# Redesigning a nanobody against a VapC toxin

The target is a VapC family toxin from a type II toxin-antitoxin system of Treponema sp.: MIILDTHTLLWFLTDSHKLPEDLKKYISQEKNVSISIVSLWEIAIKKNLGKLKIDYTISQLEKLCYEKAVSILPVIPKDLYILETLERIHNDPFDRIIVCQSISNSATIISKDSTIPRYPVSVKWE

The starting binder is a 125-residue nanobody: QVQLVESGGGSVQAGGSLRLSCAASGRTSSINAMAWFRQAPGKERENVAVIFLKFGSTYYAESVKGRFTISRDNAKNTVYLQMNSLKPEDTAVYYCAAGDSLIIFEDDEDEVDYWGQGTQVTVSS

A model of the two together, with the target as the first chain:
Amino acid sequence: MIILDTHTLLWFLTDSHKLPEDLKKYISQEKNVSISIVSLWEIAIKKNLGKLKIDYTISQLEKLCYEKAVSILPVIPKDLYILETLERIHNDPFDRIIVCQSISNSATIISKDSTIPRYPVSVKWE
Amino acid sequence: QVQLVESGGGSVQAGGSLRLSCAASGRTSSINAMAWFRQAPGKERENVAVIFLKFGSTYYAESVKGRFTISRDNAKNTVYLQMNSLKPEDTAVYYCAAGDSLIIFEDDEDEVDYWGQGTQVTVSS
């Protein structure tokens, strides 16, 4: 299982050159590709605040996830049990939930972020 | 390669109007968004407006909402900025920008693939 972070999701869905071609191929070939629901939550909040500008509504992003076989993981209590004891390496609440879900699902995170690899998770970028 | 050419800049009295144009040429099929940025003397460059070419979504800086309108000519690969009710604080060099996705997180310019040379807009009191 792989989990895309919020930036990777947006670059994947828009076919952006910001996502390396080898990663696009890797994600497209993976059998079990997921995002957290908190990535859509982050997008919604940032769009509402004017801090994120994109051509897609949440409804359109949800439809694109379905079309590209990207599953949307709900946050469940077991993910939050991990969060209670997770070392406070940074303050991003969305990233911290994604880390928890990676641990609870034994998933690899696809992320360019320099902080996420400091958690006890597998991270892939290039 | 894509080239962006701005036109329509100049001097105007406060309360006046100007229309900027940005014509895109070259390999324009890879462009999915176009935008206007501006840089006033002594300030950081800021995003003014964005238009996405697939679904037509538009965004504006708070300082220009209701006064500026971004639009496109579907036939000519041209984007416009209609600037009404101009104020002296709108004085800046205005840059056309384009990118394949142009996803802007908190005015991040890293998503810009192509820049124009800029056109001066001067609004006098």
């Amino acid at each position: 299982m792989i989990i895309l972070d919020t930036h990777t999701l947006l670059w994947f869905l828009t076919d952006s050159h910001k996502l390396p071609e080898d990663l696009k191929k890797y994600i497209s070939q993976e059998k079990n590709v997921s995002i957290s629901i908190v990535s859509l939550w982050e997008i919604a909040i940032k769009k509402n605040l004017g801090k994120l500008k994109i051509d897609y509504t949440i409804s359109q992003l949800e439809k694109l996830c379905y079309e590209k076989a990207v599953s949307i993981l709900p946050v469940i209590p077991k993910d939050l049990y991990i969060l209670e004891t997770l070392e406070r390496i940074h303050n991003d609440p969305f990233d911290r939930i994604i880390v928890c879900q990676s641990i609870s699902n034994s998933a690899t995170i696809i992320s360019k972020d320099s902080t996420i690899p400091r958690y006890p998770v597998s991270v892939k970028w290039e | 390669q894509v080239q962006l050419v701005e036109s329509g800049g100049g001097s105007v009295q406060a309360g006046g109007s100007l229309r900027l144009s940005c014509a895109a040429s070259g390999r324009t099929s890879s462009i999915n968004a176009m935008a206007w940025f501006r840089q006033a003397p002594g300030k950081e460059r800021e995003n003014v407006a964005v238009i996405f070419l697939k679904f037509g979504s538009t965004y504006y800086a708070e300082s220009v909402k209701g006064r500026f309108t971004i639009s496109r000519d579907n036939a000519k690969n041209t984007v416009y900025l209609q600037m009404n009710s101009l104020k002296p604080e709108d004085t800046a060099v205005y840059y056309c920008a384009a990118g394949d996705s142009l996803i802007i997180f908190e005015d991040d310019e890293d998503e810009v693939d192509y820049w124009g040379q800029g056109t001066q807009v001067t609004v006098s009191s």

The site combines a helical patch of the target (His7, Leu10, Trp11, Thr14) with loops carrying His17, Lys18 and the stretch from Lys51 to Tyr56. The binder approaches with its CDR2 and CDR3 loops. Numbering runs sequentially along each chain and follows no antibody scheme.

No binder here has been made or tested; all structures and outcomes are computed. Each round alters the baseline, the best design so far, and every substitution is in the binder.

## Round 1: aspartate 100 to arginine

Asp100, in CDR3, hydrogen bonds to the side chain and backbone of target His17. Does arginine leave binding unchanged?

Yes, predicted binding is about the same, and the baseline stays. Arg100 makes no steady contact, and binder Asp113 also releases target His17, so those bonds seem dispensable.

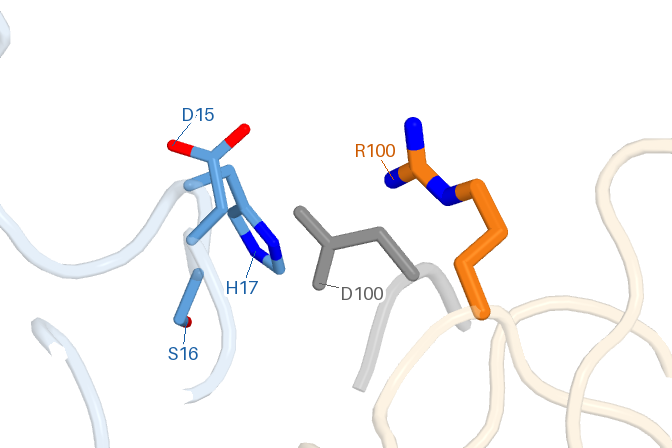
Aspartate 100 to arginine near target Asp15, Ser16 and His17, with the old side chain gray, the new one orange and target residues blue. Only one of the repeated predictions is pictured each time, with dashes for its possible hydrogen bonds; the description keeps to bonds found in a majority of the models.

## Round 2: phenylalanine 52 to glutamine, aspartate 110 to tyrosine

Phe52, in CDR2, lies against target Lys53, Ile54 and Asp55, while Asp110, in CDR3, grazes target Lys18. Does this pair weaken or strengthen the grip?

It weakens the predicted grip and is dropped. The binder has no reliable placement. Losing the aromatic ring may be responsible, but neither substitution is isolated.

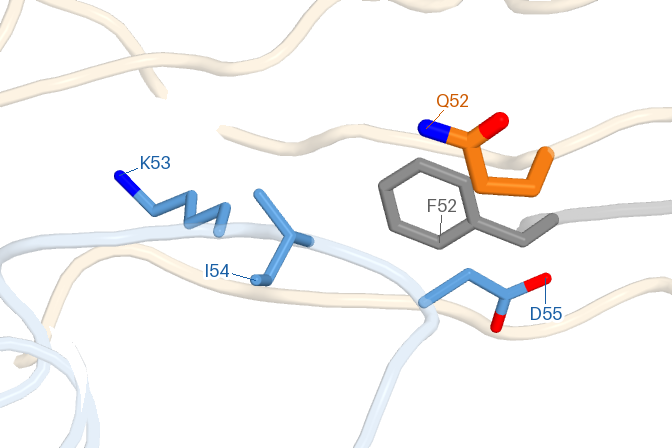
Phenylalanine 52 to glutamine beside target Lys53, Ile54 and Asp55.

## Round 3: phenylalanine 105 to glutamate

Phe105, in CDR3, rests on target His7, Leu10 and Leu52. Is glutamate an improvement over the baseline?

No, it is a predicted step backward. Glu105 hydrogen bonds to target His7 and forms a salt bridge with target Lys46. In this setting, those gains apparently fail to repay the lost hydrophobic contact.

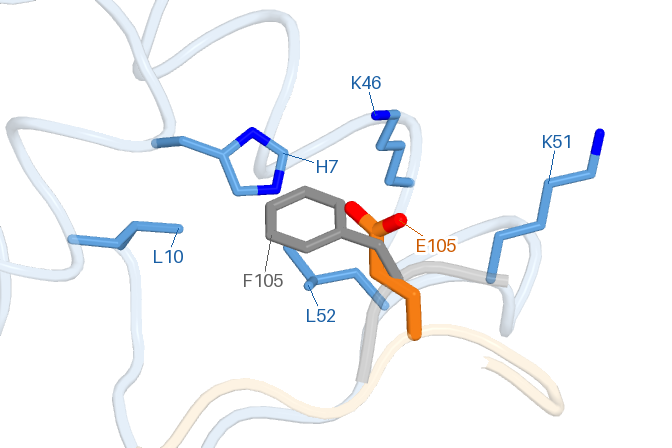
Phenylalanine 105 to glutamate among target His7, Leu10, Lys46 and Leu52.

## Round 4: tyrosine 59 to arginine

Tyr59, in CDR2, leans on target Lys53 and hydrogen bonds to the backbone of target Ile54. How would arginine change the interaction?

It would weaken it, the prediction says. Arg59 still touches target Lys53 but loses the hydrogen bond and brings positive charge near target Lys47, probably causing repulsion. Binder Phe52 also releases target Lys53, and binder Phe55 releases target Asp55.

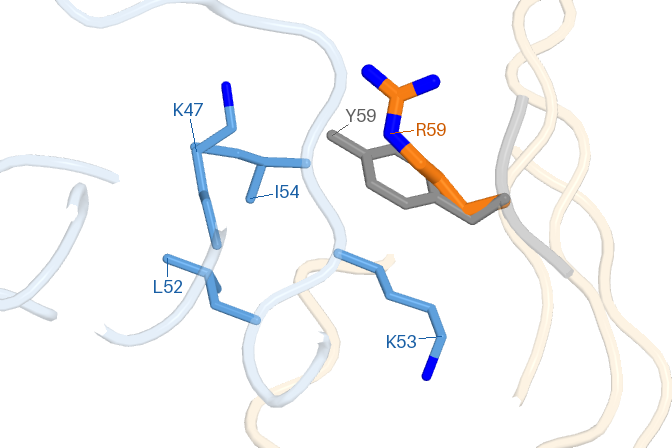
Tyrosine 59 to arginine near target Lys47, Lys53 and Ile54.

## Round 5: tyrosine 59 to aspartate

The baseline still has Tyr59 against target Lys53 and Ile54. Does a negative charge here leave binding unchanged?

Yes, computed binding is roughly level, so the tyrosine stays. Asp59 touches target Lys53, but the hydrogen bond and the same neighboring contacts disappear. Attraction to nearby target lysines may compensate, although no salt bridge appears.

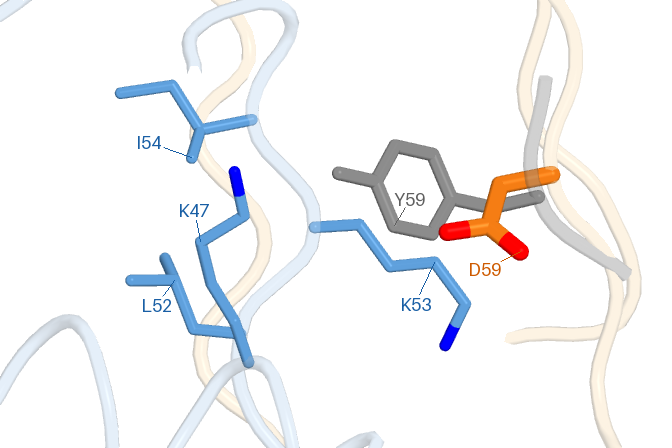
Tyrosine 59 to aspartate near target Lys47, Lys53 and Ile54.

## Round 6: phenylalanine 52 to tyrosine, phenylalanine 55 to leucine, isoleucine 103 to aspartate, aspartate 113 to threonine

In CDR2, Phe52 covers target Lys53 to Asp55, and Phe55 touches target Asp55 and Tyr56. In CDR3, Ile103 meets target Leu10 and Ile54, and Asp113 bonds to target His17. Is the grip weakened or strengthened?

It is greatly weakened in the prediction, and the binder's position becomes uncertain. Burying aspartate among hydrophobic residues is one plausible cost, but any of the substitutions could contribute.

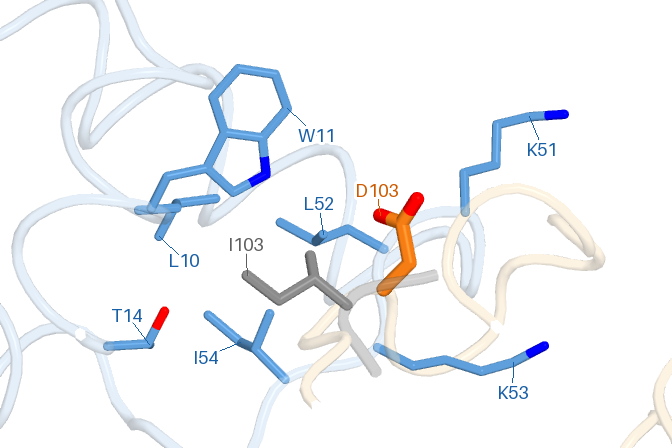
Isoleucine 103 to aspartate near target Leu10 and Ile54, with the variant laid onto the earlier design's pose.

## Round 7: phenylalanine 52 to serine, tyrosine 59 to aspartate

Both original rings rest on target Lys53 and reach target Ile54. Does this variant improve on the baseline?

No, it is predicted to be far worse, with no dependable docking arrangement. Since Asp59 alone is tolerated, suspicion falls on the small Ser52, or on removing both rings together.

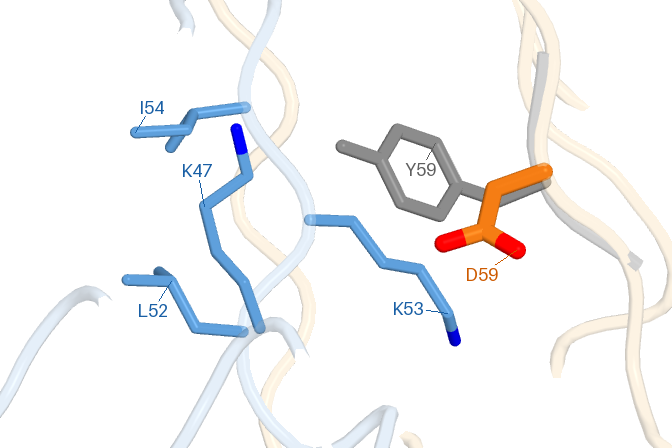
Tyrosine 59 to aspartate near target Lys47, Lys53 and Ile54, with the variant laid onto the earlier design's pose.

## Round 8: phenylalanine 52 to tryptophan, aspartate 100 to threonine, isoleucine 103 to leucine, isoleucine 104 to tryptophan

Phe52 covers target Lys53 to Asp55, Asp100 holds target His17, and Ile103 touches target Leu10 and Ile54. Ile104, also in CDR3, lies against target Lys53 and pairs with its backbone. How would these substitutions change the interaction?

They would weaken it sharply, by this computation, and no trustworthy pose emerges. The tryptophans might crowd the target's loop, though the cause cannot be singled out.

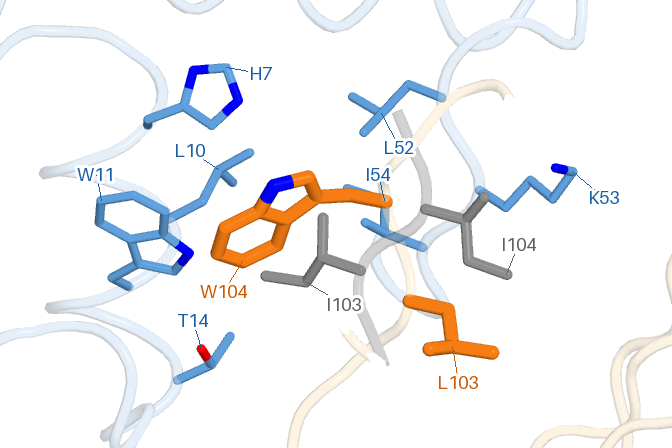
Isoleucine 103 to leucine and isoleucine 104 to tryptophan near target Leu10, Lys53 and Ile54.

## Round 9: phenylalanine 52 to isoleucine

Phe52 lies along target Lys53, Ile54 and Asp55. Does another hydrophobic side chain leave binding unchanged?

No, predicted binding falls steeply, and the binder cannot be placed with confidence. This isolated substitution suggests that hydrophobicity is not enough and that the ring's flat shape matters.

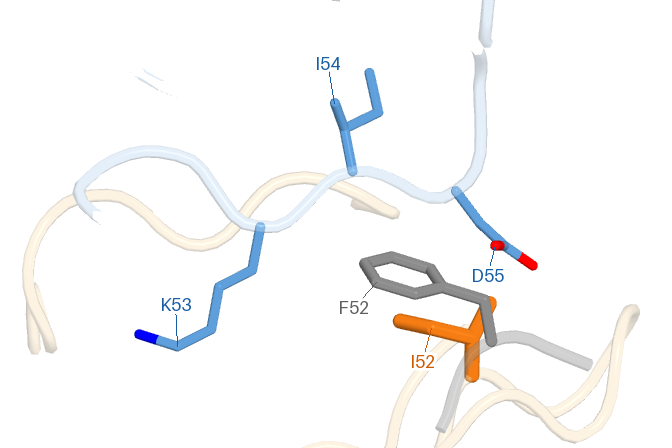
Phenylalanine 52 to isoleucine beside target Lys53, Ile54 and Asp55.

## Round 10: phenylalanine 105 to glutamate, aspartate 107 to tyrosine

Phe105 touches target His7, Leu10 and Leu52, whereas Asp107, further along CDR3, has no lasting contact. Does the pair loosen or tighten the grip?

It loosens the modelled grip and leaves the pose in doubt. Glu105 alone already fares worse, and Tyr107 does not rescue it. The starting design remains the baseline.

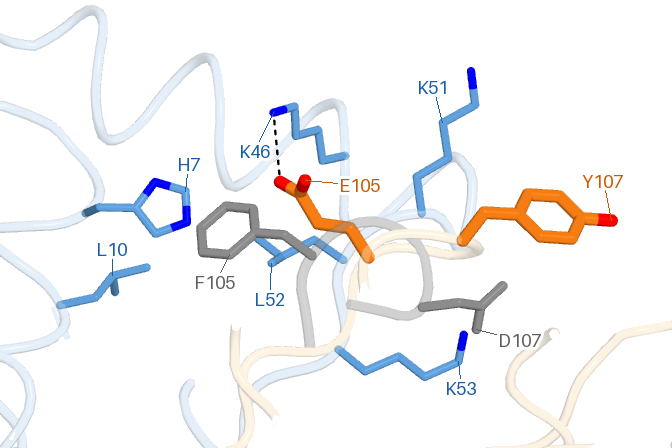
Phenylalanine 105 to glutamate and aspartate 107 to tyrosine near target His7, Leu10, Lys46 and Lys53.

## Round 11: tyrosine 59 to leucine

Tyr59 offers a ring to target Lys53 and a hydrogen bond to target Ile54. Is leucine an improvement?

No, predicted binding declines. Leu59 keeps the lysine contact, but the hydrogen bond goes, and binder Phe52 and Phe55 lose contacts again. Unlike aspartate, leucine has no charge that might offset this.

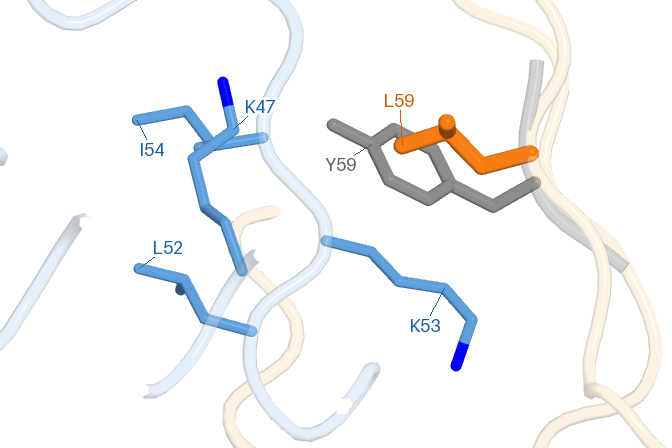
Tyrosine 59 to leucine near target Lys47, Lys53 and Ile54.

## Round 12: aspartate 100 to arginine, leucine 102 to proline

Asp100 bonds to target His17, while Leu102, in CDR3, only brushes target Lys53. How would this pair change the interaction?

It would strengthen it, according to the prediction, and the variant becomes the baseline. Arg100 hardly reaches target His17. Pro102 settles against target Thr14, and its backbone bonds to that of target Asp55, which binder Lys54 now also engages.

Since Arg100 alone makes little difference, proline probably drives the gain, perhaps by stiffening CDR3 in a suitable shape.

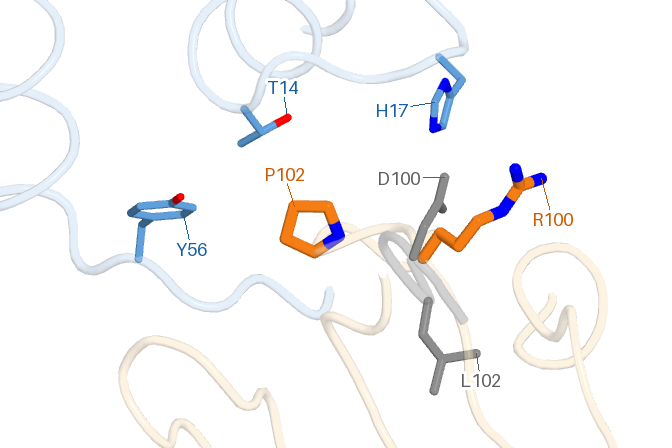
Leucine 102 to proline and aspartate 100 to arginine near target Thr14, His17 and Tyr56, with the old binder laid onto the new pose.

## Round 13: phenylalanine 52 to aspartate, leucine 53 to lysine, serine 57 to threonine, isoleucine 104 to valine

In CDR2, Phe52 covers target Lys53 to Asp55, Leu53 skims target Asp55, and Ser57 hydrogen bonds to that aspartate. Ile104 pairs with the backbone of target Lys53. Is binding unchanged?

No, computed binding drops a long way, with no convincing pose, and the set is discarded. Losing Phe52 is a likely contributor, given round 9, though the other substitutions are not cleared.

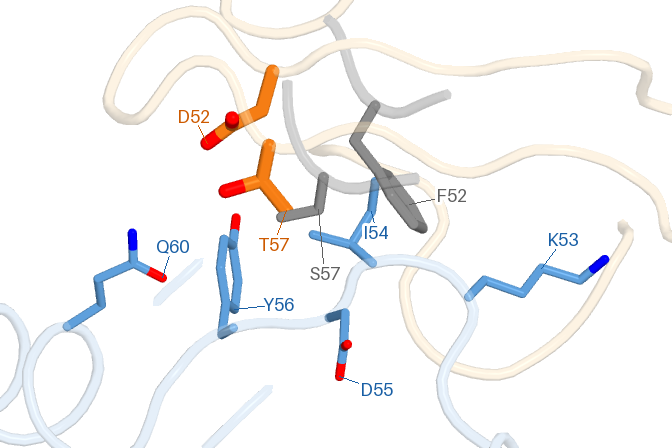
Serine 57 to threonine and phenylalanine 52 to aspartate near target Lys53, Ile54 and Asp55.

## Round 14: phenylalanine 55 to histidine, isoleucine 103 to tryptophan, isoleucine 104 to methionine, phenylalanine 105 to glutamate

Phe55 touches target Asp55 and Tyr56, and Ile103 touches target Leu10, Thr14 and Ile54. Ile104 bonds to the backbone of target Lys53, while Phe105 meets target His7 and Leu52. Does this set weaken or strengthen the grip?

It strengthens the predicted grip, and all four carry forward. His55 additionally reaches target Gln60, Trp103 spreads onto target Trp11 and Leu52, Met104 keeps the backbone bond, and Glu105 hydrogen bonds to target His7.

Trp103 may supply the hydrophobic cover that Phe105 gives up, making glutamate acceptable here. No single substitution can be credited, however.

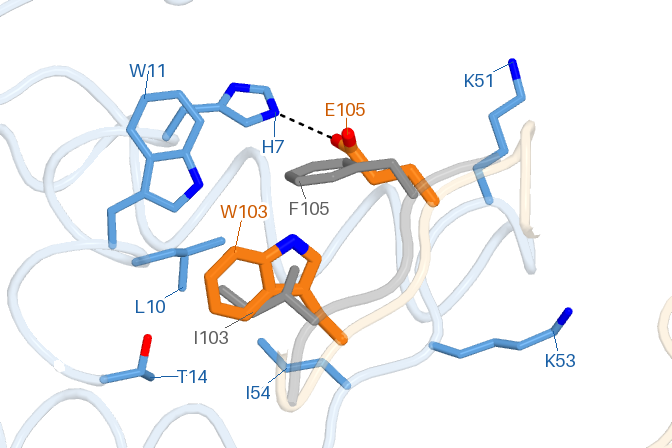
Isoleucine 103 to tryptophan and phenylalanine 105 to glutamate among target His7, Leu10, Trp11, Thr14 and Ile54.

## Round 15: leucine 53 to arginine

Binder Leu53 makes only glancing contact with target Asp55. Is arginine an improvement over the baseline?

Yes, it is a predicted improvement and is kept. Arg53 also scarcely meets target Asp55, so the contacts do not explain the gain.

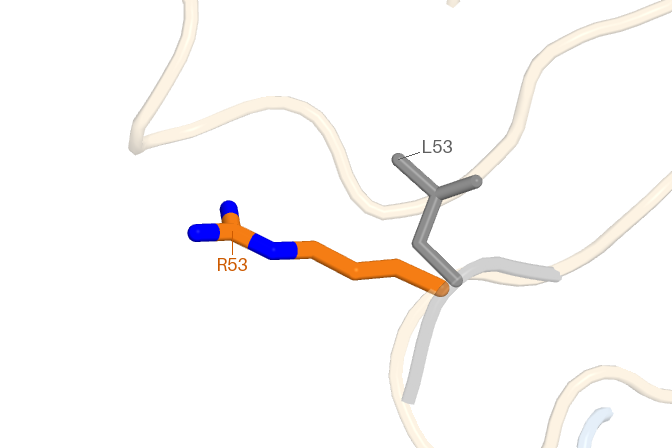
Leucine 53 to arginine, with no target residue close enough to be drawn.

## Round 16: serine 57 to tyrosine, aspartate 108 to glutamate

Ser57 hydrogen bonds to target Asp55, while Asp108, in CDR3, has no consistent partner. How would these substitutions change the interaction?

They are expected to strengthen it, and both join the baseline. Tyr57 gives up serine's bonds but lies across target Asp55, Tyr56, Thr57 and Gln60, hydrogen bonding to the last. The longer Glu108 forms a salt bridge with target Lys53. Either or both could account for the gain.

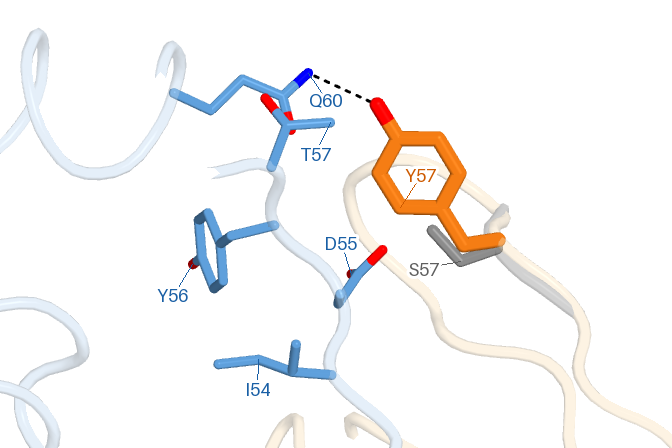
Serine 57 to tyrosine beside target Asp55, Tyr56, Thr57 and Gln60.

## Round 17: tyrosine 59 to methionine

Tyr59 still rests on target Lys53 and bonds to the backbone of target Ile54. Does methionine leave binding unchanged?

No, predicted binding is much poorer, and the tyrosine stays. Met59 touches target Lys47 and Lys53 but loses the hydrogen bond. Binder Glu108 loses its salt bridge, and binder Gly56 its bond to target Asp55, suggesting that tyrosine helps organize the surrounding interface.

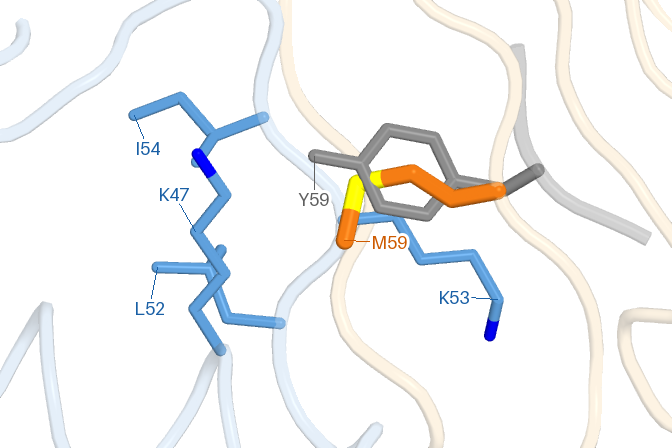
Tyrosine 59 to methionine near target Lys47, Lys53 and Ile54.

## What this target wants from a binder

The best design comes from round 16: QVQLVESGGGSVQAGGSLRLSCAASGRTSSINAMAWFRQAPGKERENVAVIFRKHGYTYYAESVKGRFTISRDNAKNTVYLQMNSLKPEDTAVYYCAAGRSPWMEEDEEDEVDYWGQGTQVTVSS

It carries Arg53, His55, Tyr57, Arg100, Pro102, Trp103, Met104, Glu105 and Glu108. Its modelled interface is confident, and it is predicted to bind far better than the start.

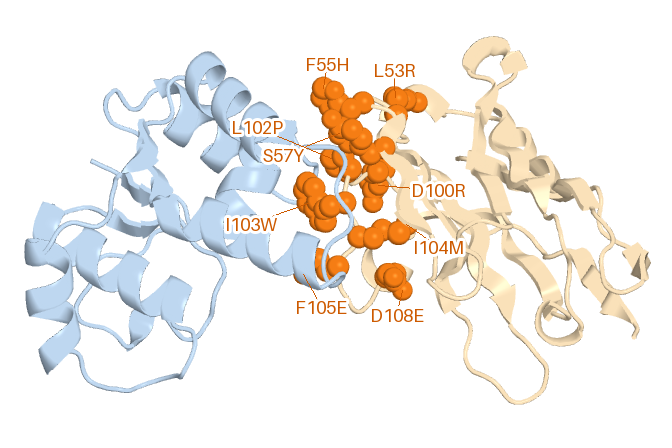
The whole final complex, with the target pale blue, the binder pale orange and side chains that differ from the start as orange spheres.

The predictions favor a binder that clasps the target loop from Lys51 to Asp55, with backbone hydrogen bonds from binder positions 54 to 56, 102, 104 and 106. Phenylalanine is favored at binder position 52, since every variant replacing it fares worse. Tyrosine suits position 59, where only aspartate keeps pace.

The favored combinations also include proline at 102, a large aromatic at 103 over target Leu10, Trp11 and Thr14, and histidine at 55 and tyrosine at 57 reaching target Gln60. Glutamates at 108 and 111 pair with target Lys53 and Lys18. Arginine at 53 helps for unclear reasons.

The predictions argue against positive charge at binder position 59, near target Lys47, and against leucine or methionine there. They also discourage glutamate at 105 on its own, since it appears in an improved design only alongside other substitutions, including the larger Trp103.